The target is an SCP2 domain-containing protein from Eubacteriales, possibly a single domain of it: MTYAEFFSEIKGKFMEADVSDISEHLAYQFNIVGEAEGIFYVEVKDGAICVEPYEYFDRDAMFTGKAETFMKIAAGKLDPVLAVTLQKLKVEGDIGKALRLKEFIDKKSNSDNES

The starting design is a 72-residue minibinder: SGEELVSKREKRKIIYKLRKLLRVMVKEKAKRKGLPEKELERMAERYLEAIEKEDSKAKIEEIIKDVLRELQ

In silico complex, binder last:
Amino acid sequence: MTYAEFFSEIKGKFMEADVSDISEHLAYQFNIVGEAEGIFYVEVKDGAICVEPYEYFDRDAMFTGKAETFMKIAAGKLDPVLAVTLQKLKVEGDIGKALRLKEFIDKKSNSDNES
Amino acid sequence: SGEELVSKREKRKIIYKLRKLLRVMVKEKAKRKGLPEKELERMAERYLEAIEKEDSKAKIEEIIKDVLRELQ
């Protein structure tokens, strides 16, 4: 898997998130190590999400890990807090705001559930 | 062929990182749900104690999954 293929898939997953009711400005840096090595950021601002393959210097939190770890998390096969606890995923910065990101990702599944 | 075990050093790292994460999650759930923070702290500490007594990687992971489920 190339970085471009990885980024395209991960961006697609992030863009599914419903952040329309979020008034906070949140910024997250992702560092991919090993296969598909590269970086990207995720920004939530004015109820919109932006995912770009660039560095975000004044980020709230930064995540470092292998592409396969992020793919498992995105697929719902690995809990991100479990991944951090087991040292499969490194998190630096504001842990509370990092947990906010998990809320956004988990929330997206409600779009198929009308009740 | 045997059950995979977690070294004493690795278990210490797991417990340290998990305790930090759980403190944040407890405070946020208590605030969000209007629940007593001390009760959630006590519950989380029981899971940490269970991990301390366990050496199996698989069993430790299940205990972690259980406490994370409780704090969602």
């Amino acid at each position: 898997m190339t970085y471009a293929e990885f980024f395209s898939e991960i961006k697609g997953k992030f863009m599914e998130a419903d952040v329309s009711d979020i008034s906070e400005h949140l910024a997250y840096q992702f560092n991919i190590v090993g296969e598909a090595e590269g970086i990207f950021y995720v920004e939530v601002k004015d109820g919109a999400i932006c995912v770009e393959p660039y560095e975000y210097f004044d980020r709230d939190a930064m995540f470092t890990g292998k592409a396969e770890t992020f793919m498992k998390i995105a697929a719902g096969k690995l809990d991100p807090v479990l991944a951090v606890t087991l040292q499969k995923l490194k998190v630096e910065g504001d842990i509370g705001k990092a947990l906010r990101l998990k809320e956004f990702i988990d929330k997206k599944s409600n779009s198929d559930n009308e009740s | 062929s045997g059950e995979e075990l977690v070294s004493k050093r690795e278990k210490r790292k797991i417990i340290y990182k998990l305790r930090k994460l759980l403190r944040v999650m407890v405070k946020e759930k208590a605030k969000r749900k209007g629940l007593p923070e001390k009760e959630l702290e006590r519950m989380a500490e029981r899971y940490l104690e269970a991990i301390e007594k366990e050496d199996s990687k698989a069993k430790i992971e299940e205990i972690i999954k259980d406490v994370l489920r409780e704090l969602q």

The site is a mostly hydrophobic patch formed by the target's helical residues Val81, Leu82, Val84, Thr85, Leu86, Ile95 and Leu99, with Gln87 in a loop at its edge. From the binder's first helix, Ile14 rests against Leu86, Leu18 against Thr85, and Leu21 against Val81 and Val84, while Val24 and Met25 cover the end formed by Ile95 and Leu99. Glu10 of the same helix hydrogen-bonds to the target's Gln87, which the binder's Lys13 and Lys17 also touch. On the binder's third helix, Glu61 meets Leu86, and Ile64, Lys65 and Leu68 gather around Leu82.

Nothing here comes from a binding experiment, and every structure and outcome is a prediction. Each design is made from the best design so far and compared with it, and all changes are to the binder.

## Design 1: V24I/K65A/Q72L

With V24I/K65A/Q72L, the binder is predicted to bind worse than the starting design. It can no longer be placed reliably on the target, so its new contacts are unknown. Val24 sits against the target's Ile95 and Leu99, where isoleucine might crowd, and alanine gives up most of the chain that Lys65 lays against Leu82. Gln72 has no lasting contact to lose. The effects cannot be separated.

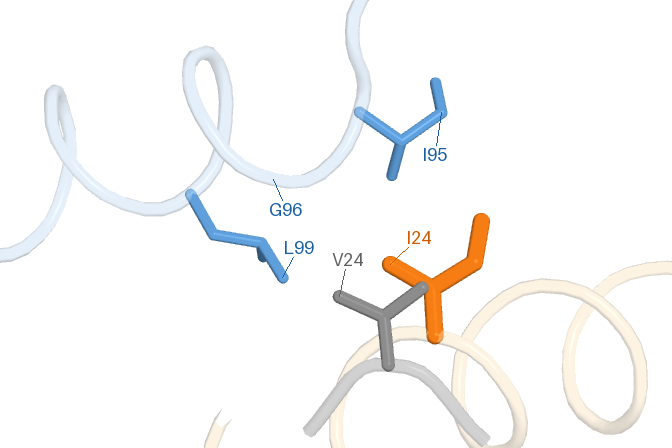
V24I beside the target's Ile95, Gly96 and Leu99, with the old side chain in gray, the new one in orange and target residues in blue. Only one of the repeated predictions is pictured each time, with dashes for its possible hydrogen bonds; the text follows the consensus of the predictions, so the two can differ.

## Design 2: E10L/I14L

The pair E10L/I14L is also predicted to bind worse, with an uncertain position on the target. Leucine cannot make the hydrogen bond that Glu10 offers the target's Gln87. At position 14 it keeps the size of isoleucine but branches differently, which may alter the fit against Leu86. Either change could be responsible.

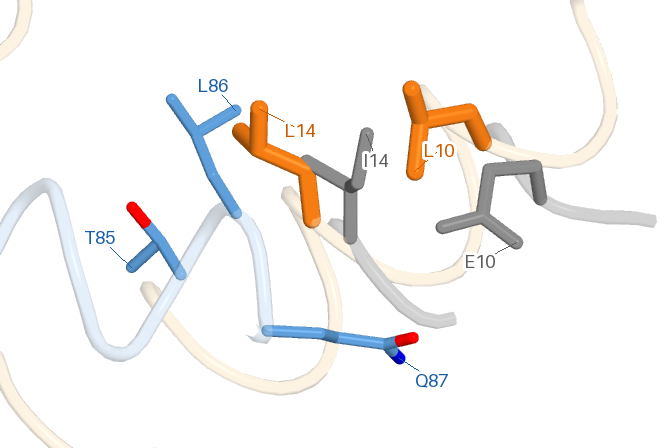
I14L and E10L near the target's Thr85, Leu86 and Gln87.

## Design 3: E61R/K65W/Q72P

Predicted binding worsens with E61R/K65W/Q72P, and no dependable complex emerges. The binder's Glu61 and Lys65 originally lie against the target's Leu86 and Leu82. Reversing one charge and replacing a flexible chain with a rigid double ring may disturb this face of the third helix, though that is only a guess. The proline falls at the binder's last residue.

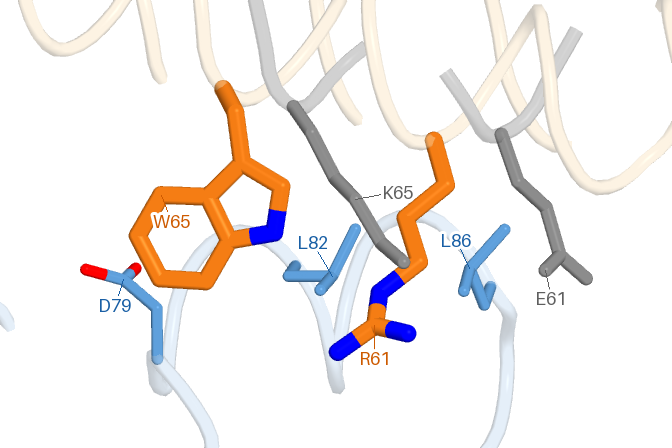
E61R and K65W with the target's Asp79, Leu82 and Leu86.

## Design 4: I64F

On its own, I64F is predicted to bind worse. The binder's Ile64 fits against the target's Leu82 and Thr85, whereas the phenylalanine version finds no convincing placement. Both side chains are hydrophobic, so shape is the likely problem: the space may not accept a longer, flat ring.

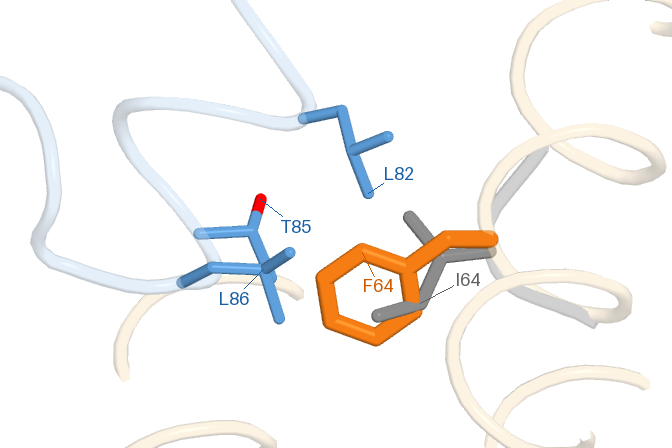
I64F, overlaid on the earlier design's pose, beside the target's Leu82, Thr85 and Leu86.

## Design 5: L21Q/E28L/E61L

L21Q/E28L/E61L gives a design that is predicted to bind worse, and its orientation is unresolved. Glutamine brings a polar amide to where Leu21 meets the target's Val81 and Val84, whose side chains cannot hydrogen-bond. That is a plausible cost, but Glu61, next to Leu86, changes too, as does Glu28, which has no stable contact. The starting design remains the best so far.

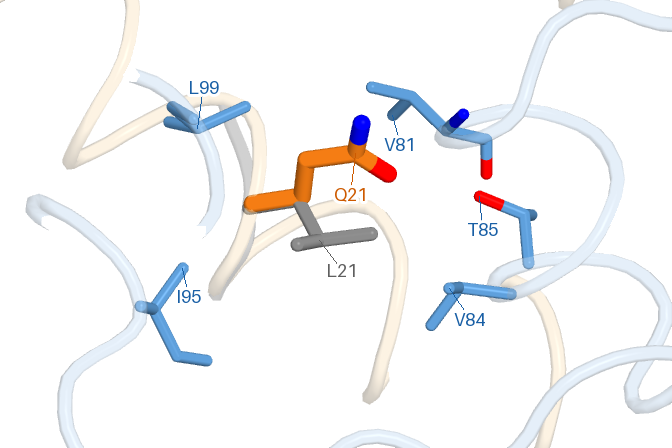
L21Q, superimposed on the earlier design's pose, among the target's Val81, Val84, Thr85, Ile95 and Leu99.

## Design 6: L21F

The single change L21F is predicted to bind far better. Leucine reaches the target's Val81 and Val84; phenylalanine keeps both and extends to Val91, Ile95 and Leu99. The ring appears to fill a hydrophobic pocket that leucine leaves partly empty, linking the two helical stretches of the site. The same ring is unfavorable at position 64, so added bulk seems to help only where there is room. L21F is carried forward.

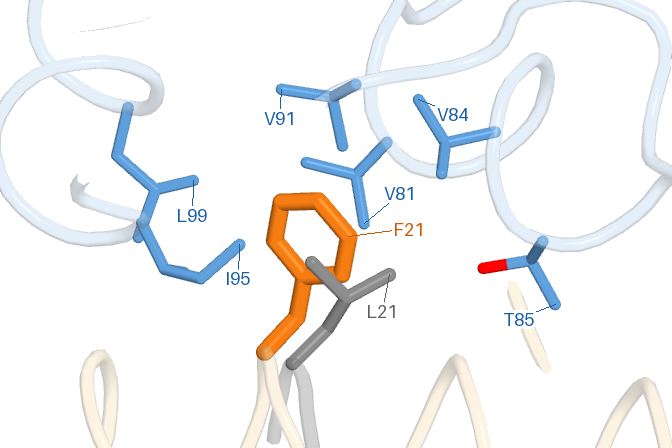
L21F among the target's Val81, Val84, Thr85, Val91, Ile95 and Leu99.

## Design 7: K13L/K65Y

Adding K13L/K65Y yields a binder that is predicted to bind worse. Leu13 touches the target's Gln87 much as lysine does, but Tyr65 makes no persistent contact, whereas Lys65 lies along Leu82. Losing that contact may be the cost, although the removal of two positive charges could also matter.

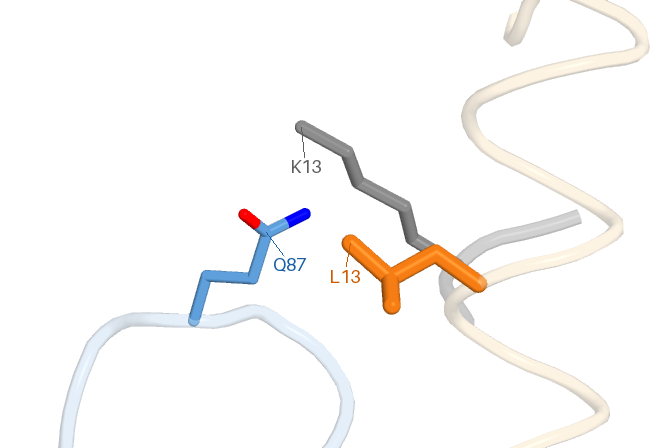
K13L next to the target's Gln87.

## Design 8: K13E/K17L/L68F

Together, K13E/K17L/L68F are predicted to bind far worse. Position 13 still meets the target's Gln87, and position 17, which lies against Thr85 in the best design so far, stays there. Phe68 adds Leu82 to leucine's contact with Val81, but the binder's Phe21 loses Val91. The new ring may nudge the binder and unseat Phe21, though the charge reversal at position 13 is another candidate.

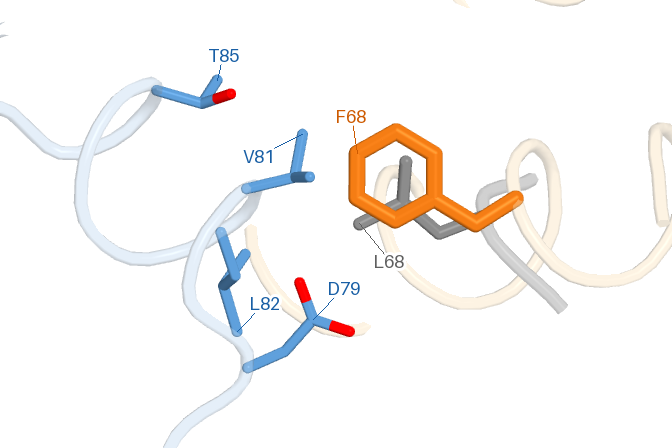
L68F with the target's Asp79, Val81, Leu82 and Thr85.

## Design 9: K20R/L68M

The K20R/L68M design is predicted to bind worse. Arg20 lies against the target's Ile95, which lysine only grazes. Met68 keeps leucine's contact with Val81, and the binder's Glu61 gains Leu82. These contacts do not explain the decline, and neither change is carried forward.

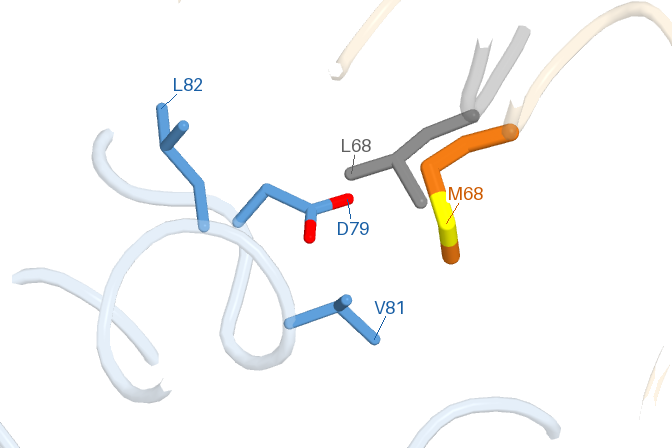
L68M near the target's Asp79, Val81 and Leu82.

## Design 10: E10Q/L18F/E61P

E10Q/L18F/E61P is predicted to bind about as well as the best design so far. Gln10 loses glutamate's hydrogen bond and only brushes the target's Gln87. Meanwhile, Phe18 adds Val81 to the existing contact with Thr85, and Pro61 touches Leu82 as well as Leu86. Extra hydrophobic contact may offset the lost bond, or each effect may simply be small. The changes are not kept.

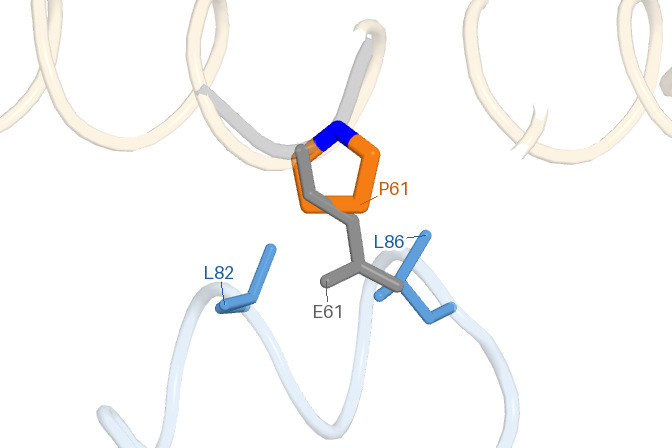
E61P beside the target's Leu82 and Leu86.

## Design 11: E28D

Predicted binding is essentially unchanged by E28D. Neither glutamate nor aspartate at this first-helix position holds a contact with the target. Shortening the side chain while keeping its charge presumably leaves the interface alone, and Glu28 stays.

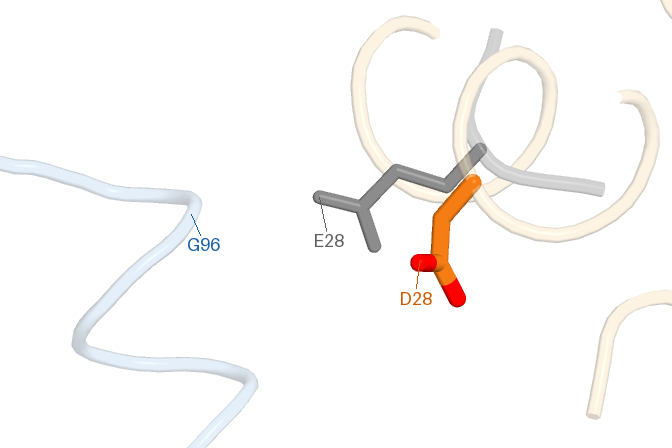
E28D with the target's Gly96.

## Design 12: K17L/L68Q

With K17L/L68Q, the binder is predicted to bind better. Leu17 lies against the target's Thr85, as lysine does. Gln68 retains the contact with Val81 and adds a hydrogen bond to Asp79, while the binder's Glu61 picks up Leu82.

Position 68 sits where the hydrophobic patch meets a charged loop residue. Glutamine can serve both with its carbon chain and amide, which leucine, phenylalanine and methionine cannot. This is a reasonable explanation, although K17L may contribute. Its presence here also suggests that it is not the sole cause of the drop in design 8. Both changes are carried forward.

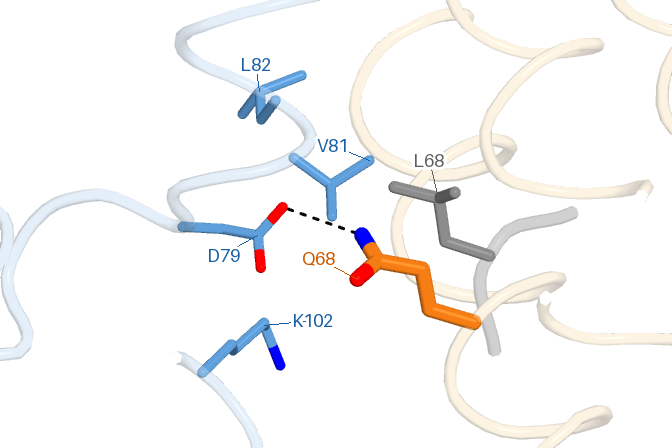
L68Q with the target's Asp79, Val81, Leu82 and Lys102.

## Design 13: Q72N

Q72N makes no appreciable difference to predicted binding. The binder's last residue forms no regular contact with either amide side chain. Elsewhere, the binder's Lys57 comes close to the target's Lys88, a pairing of like charges with no evident cost here. The change is set aside.

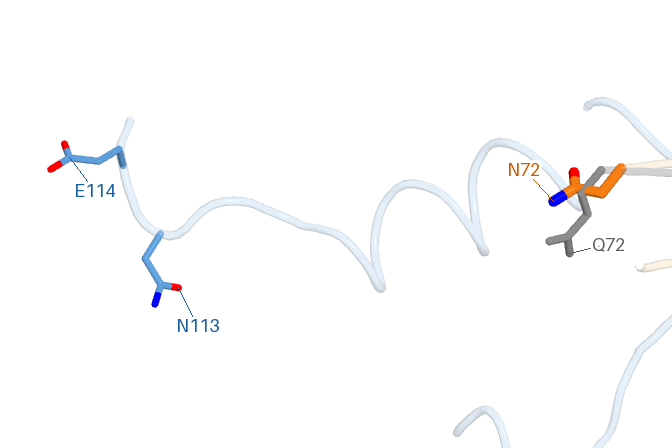
Q72N with the target's Asn113 and Glu114.

## Design 14: S56D

The S56D variant is predicted to bind about the same. This loop position is away from the target with either serine or aspartate, so the added negative charge apparently has nothing to act on. Ser56 is retained.

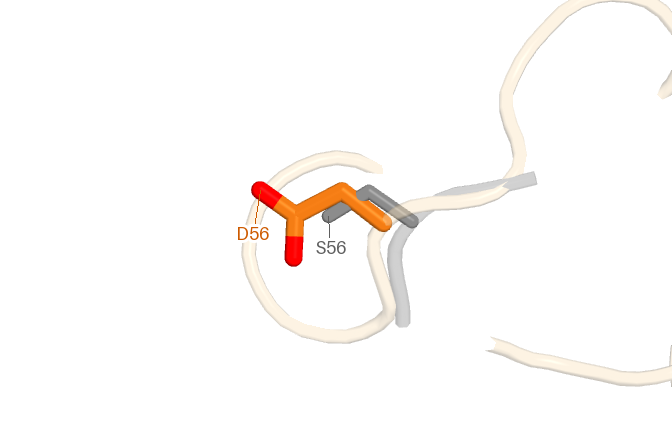
S56D, with no target residue near enough to be drawn.

## Design 15: L17A/R32D

After L17A/R32D, the design is predicted to bind worse. Ala17 still touches the target's Thr85, but a methyl group offers less surface than leucine, which may account for the loss. Position 32 makes no sustained contact before or after, although reversing its charge could affect the first helix or the binder's overall electrostatics.

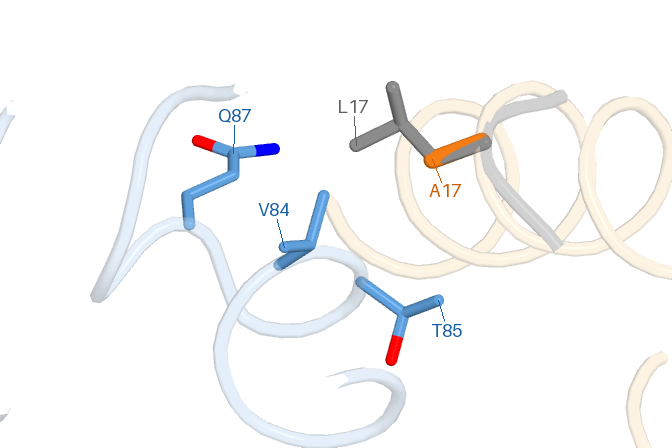
L17A near the target's Val84, Thr85 and Gln87.

## Design 16: I14Y/L17N/K20R

The combination I14Y/L17N/K20R is predicted to bind better. Tyr14 covers the target's Thr85 and Leu86, as isoleucine does by this stage. Asn17 stays against Thr85 and adds hydrogen bonds to the backbone of Val84 and Thr85. Arg20 settles on Ile95, which lysine scarcely reaches, and hydrogen-bonds to the backbone of Val91. The binder's Ile64 regains Thr85, while its Leu18 largely leaves that residue.

Backbone groups around a hydrophobic pocket can accept polar partners, and these new bonds plausibly help hold the first helix in place. No single change can take the credit: K20R also appears in design 9, without the Val91 bond and with a worse prediction. All three are carried forward.

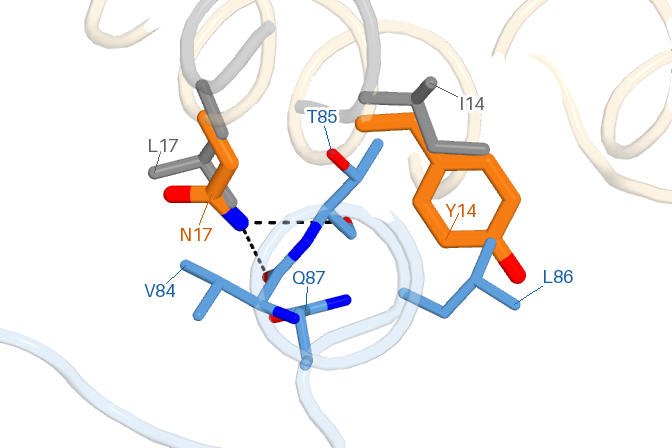
L17N and I14Y beside the target's Val84, Thr85, Leu86 and Gln87.

## Design 17: K13Q/L18T

K13Q/L18T is predicted to bind far worse. Gln13 keeps the contact with the target's Gln87. Leu18 only skims Val81 and Thr85, and threonine skims Thr85 alone. The binder even gains contacts, from Tyr14 to Gln87, Met25 to Val81 and Lys65 to Leu82, so lost contact hardly explains so large a drop. One possibility is that Leu18 supports the binder's own fold, a role poorly suited to a small, polar residue that is less favorable in helices.

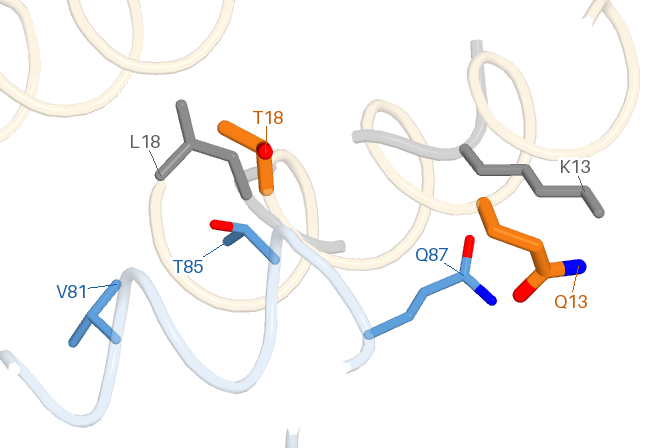
K13Q and L18T with the target's Val81, Thr85 and Gln87.

## Design 18: K13T

With K13T alone, predicted binding stays about level. Threonine touches the target's Gln87 just as lysine does, so neither the length nor the positive charge of Lys13 seems essential. This makes L18T the stronger suspect in design 17, without proving it. The change is not adopted.

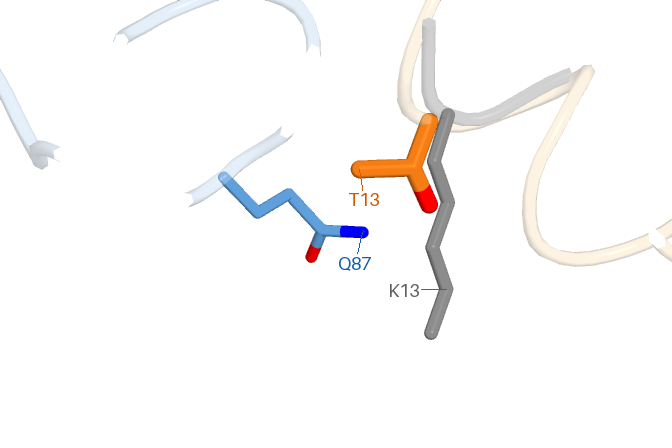
K13T next to the target's Gln87.

## The best design

Design 16 is the best overall and differs from the start by I14Y/K17N/K20R/L21F/L68Q. It is predicted to bind far better than the starting design, and its interface is modelled with confidence.

Its sequence is: SGEELVSKREKRKYIYNLRRFLRVMVKEKAKRKGLPEKELERMAERYLEAIEKEDSKAKIEEIIKDVQRELQ

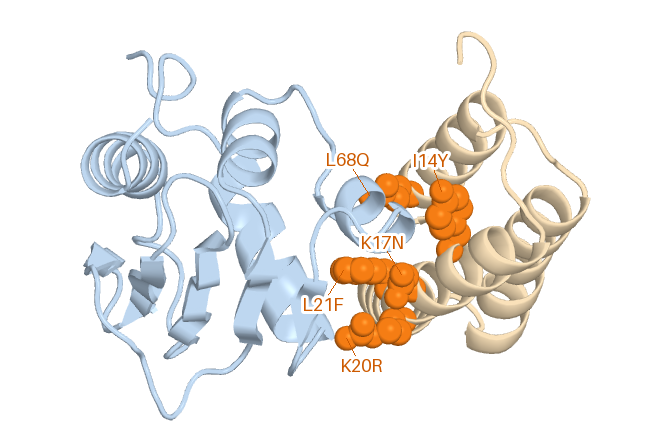
The whole final complex, with the target in pale blue, the binder in pale orange and the side chains that differ from the start as orange spheres.

## What this target wants from a binder

Above all, the predictions favor a large hydrophobic side chain at binder position 21, where phenylalanine fills the pocket formed by the target's Val81, Val84, Val91, Ile95 and Leu99. The binder's Val24 and Met25 extend this nonpolar cover around Leu99. Along the target's Leu82, Thr85 and Leu86, the best design uses a broad Tyr14, a compact Ile64 and the side chain of Glu61.

At the rim, the predictions favor side chains that both lie against the surface and donate hydrogen bonds: Asn17 to the backbone of the target's Val84 and Thr85, Arg20 to the backbone of Val91, and Gln68 to Asp79. Each arrives with other changes, so their individual value is less certain than that of Phe21.

The clearest thing to avoid is phenylalanine at binder position 64. Evidence from combined changes also argues against a polar residue at 18 or 21, alanine at 17, and aromatic rings at 65 or 68. Position 13 tolerates threonine, and the single changes tried at 28, 56 and 72 leave predicted binding where it is.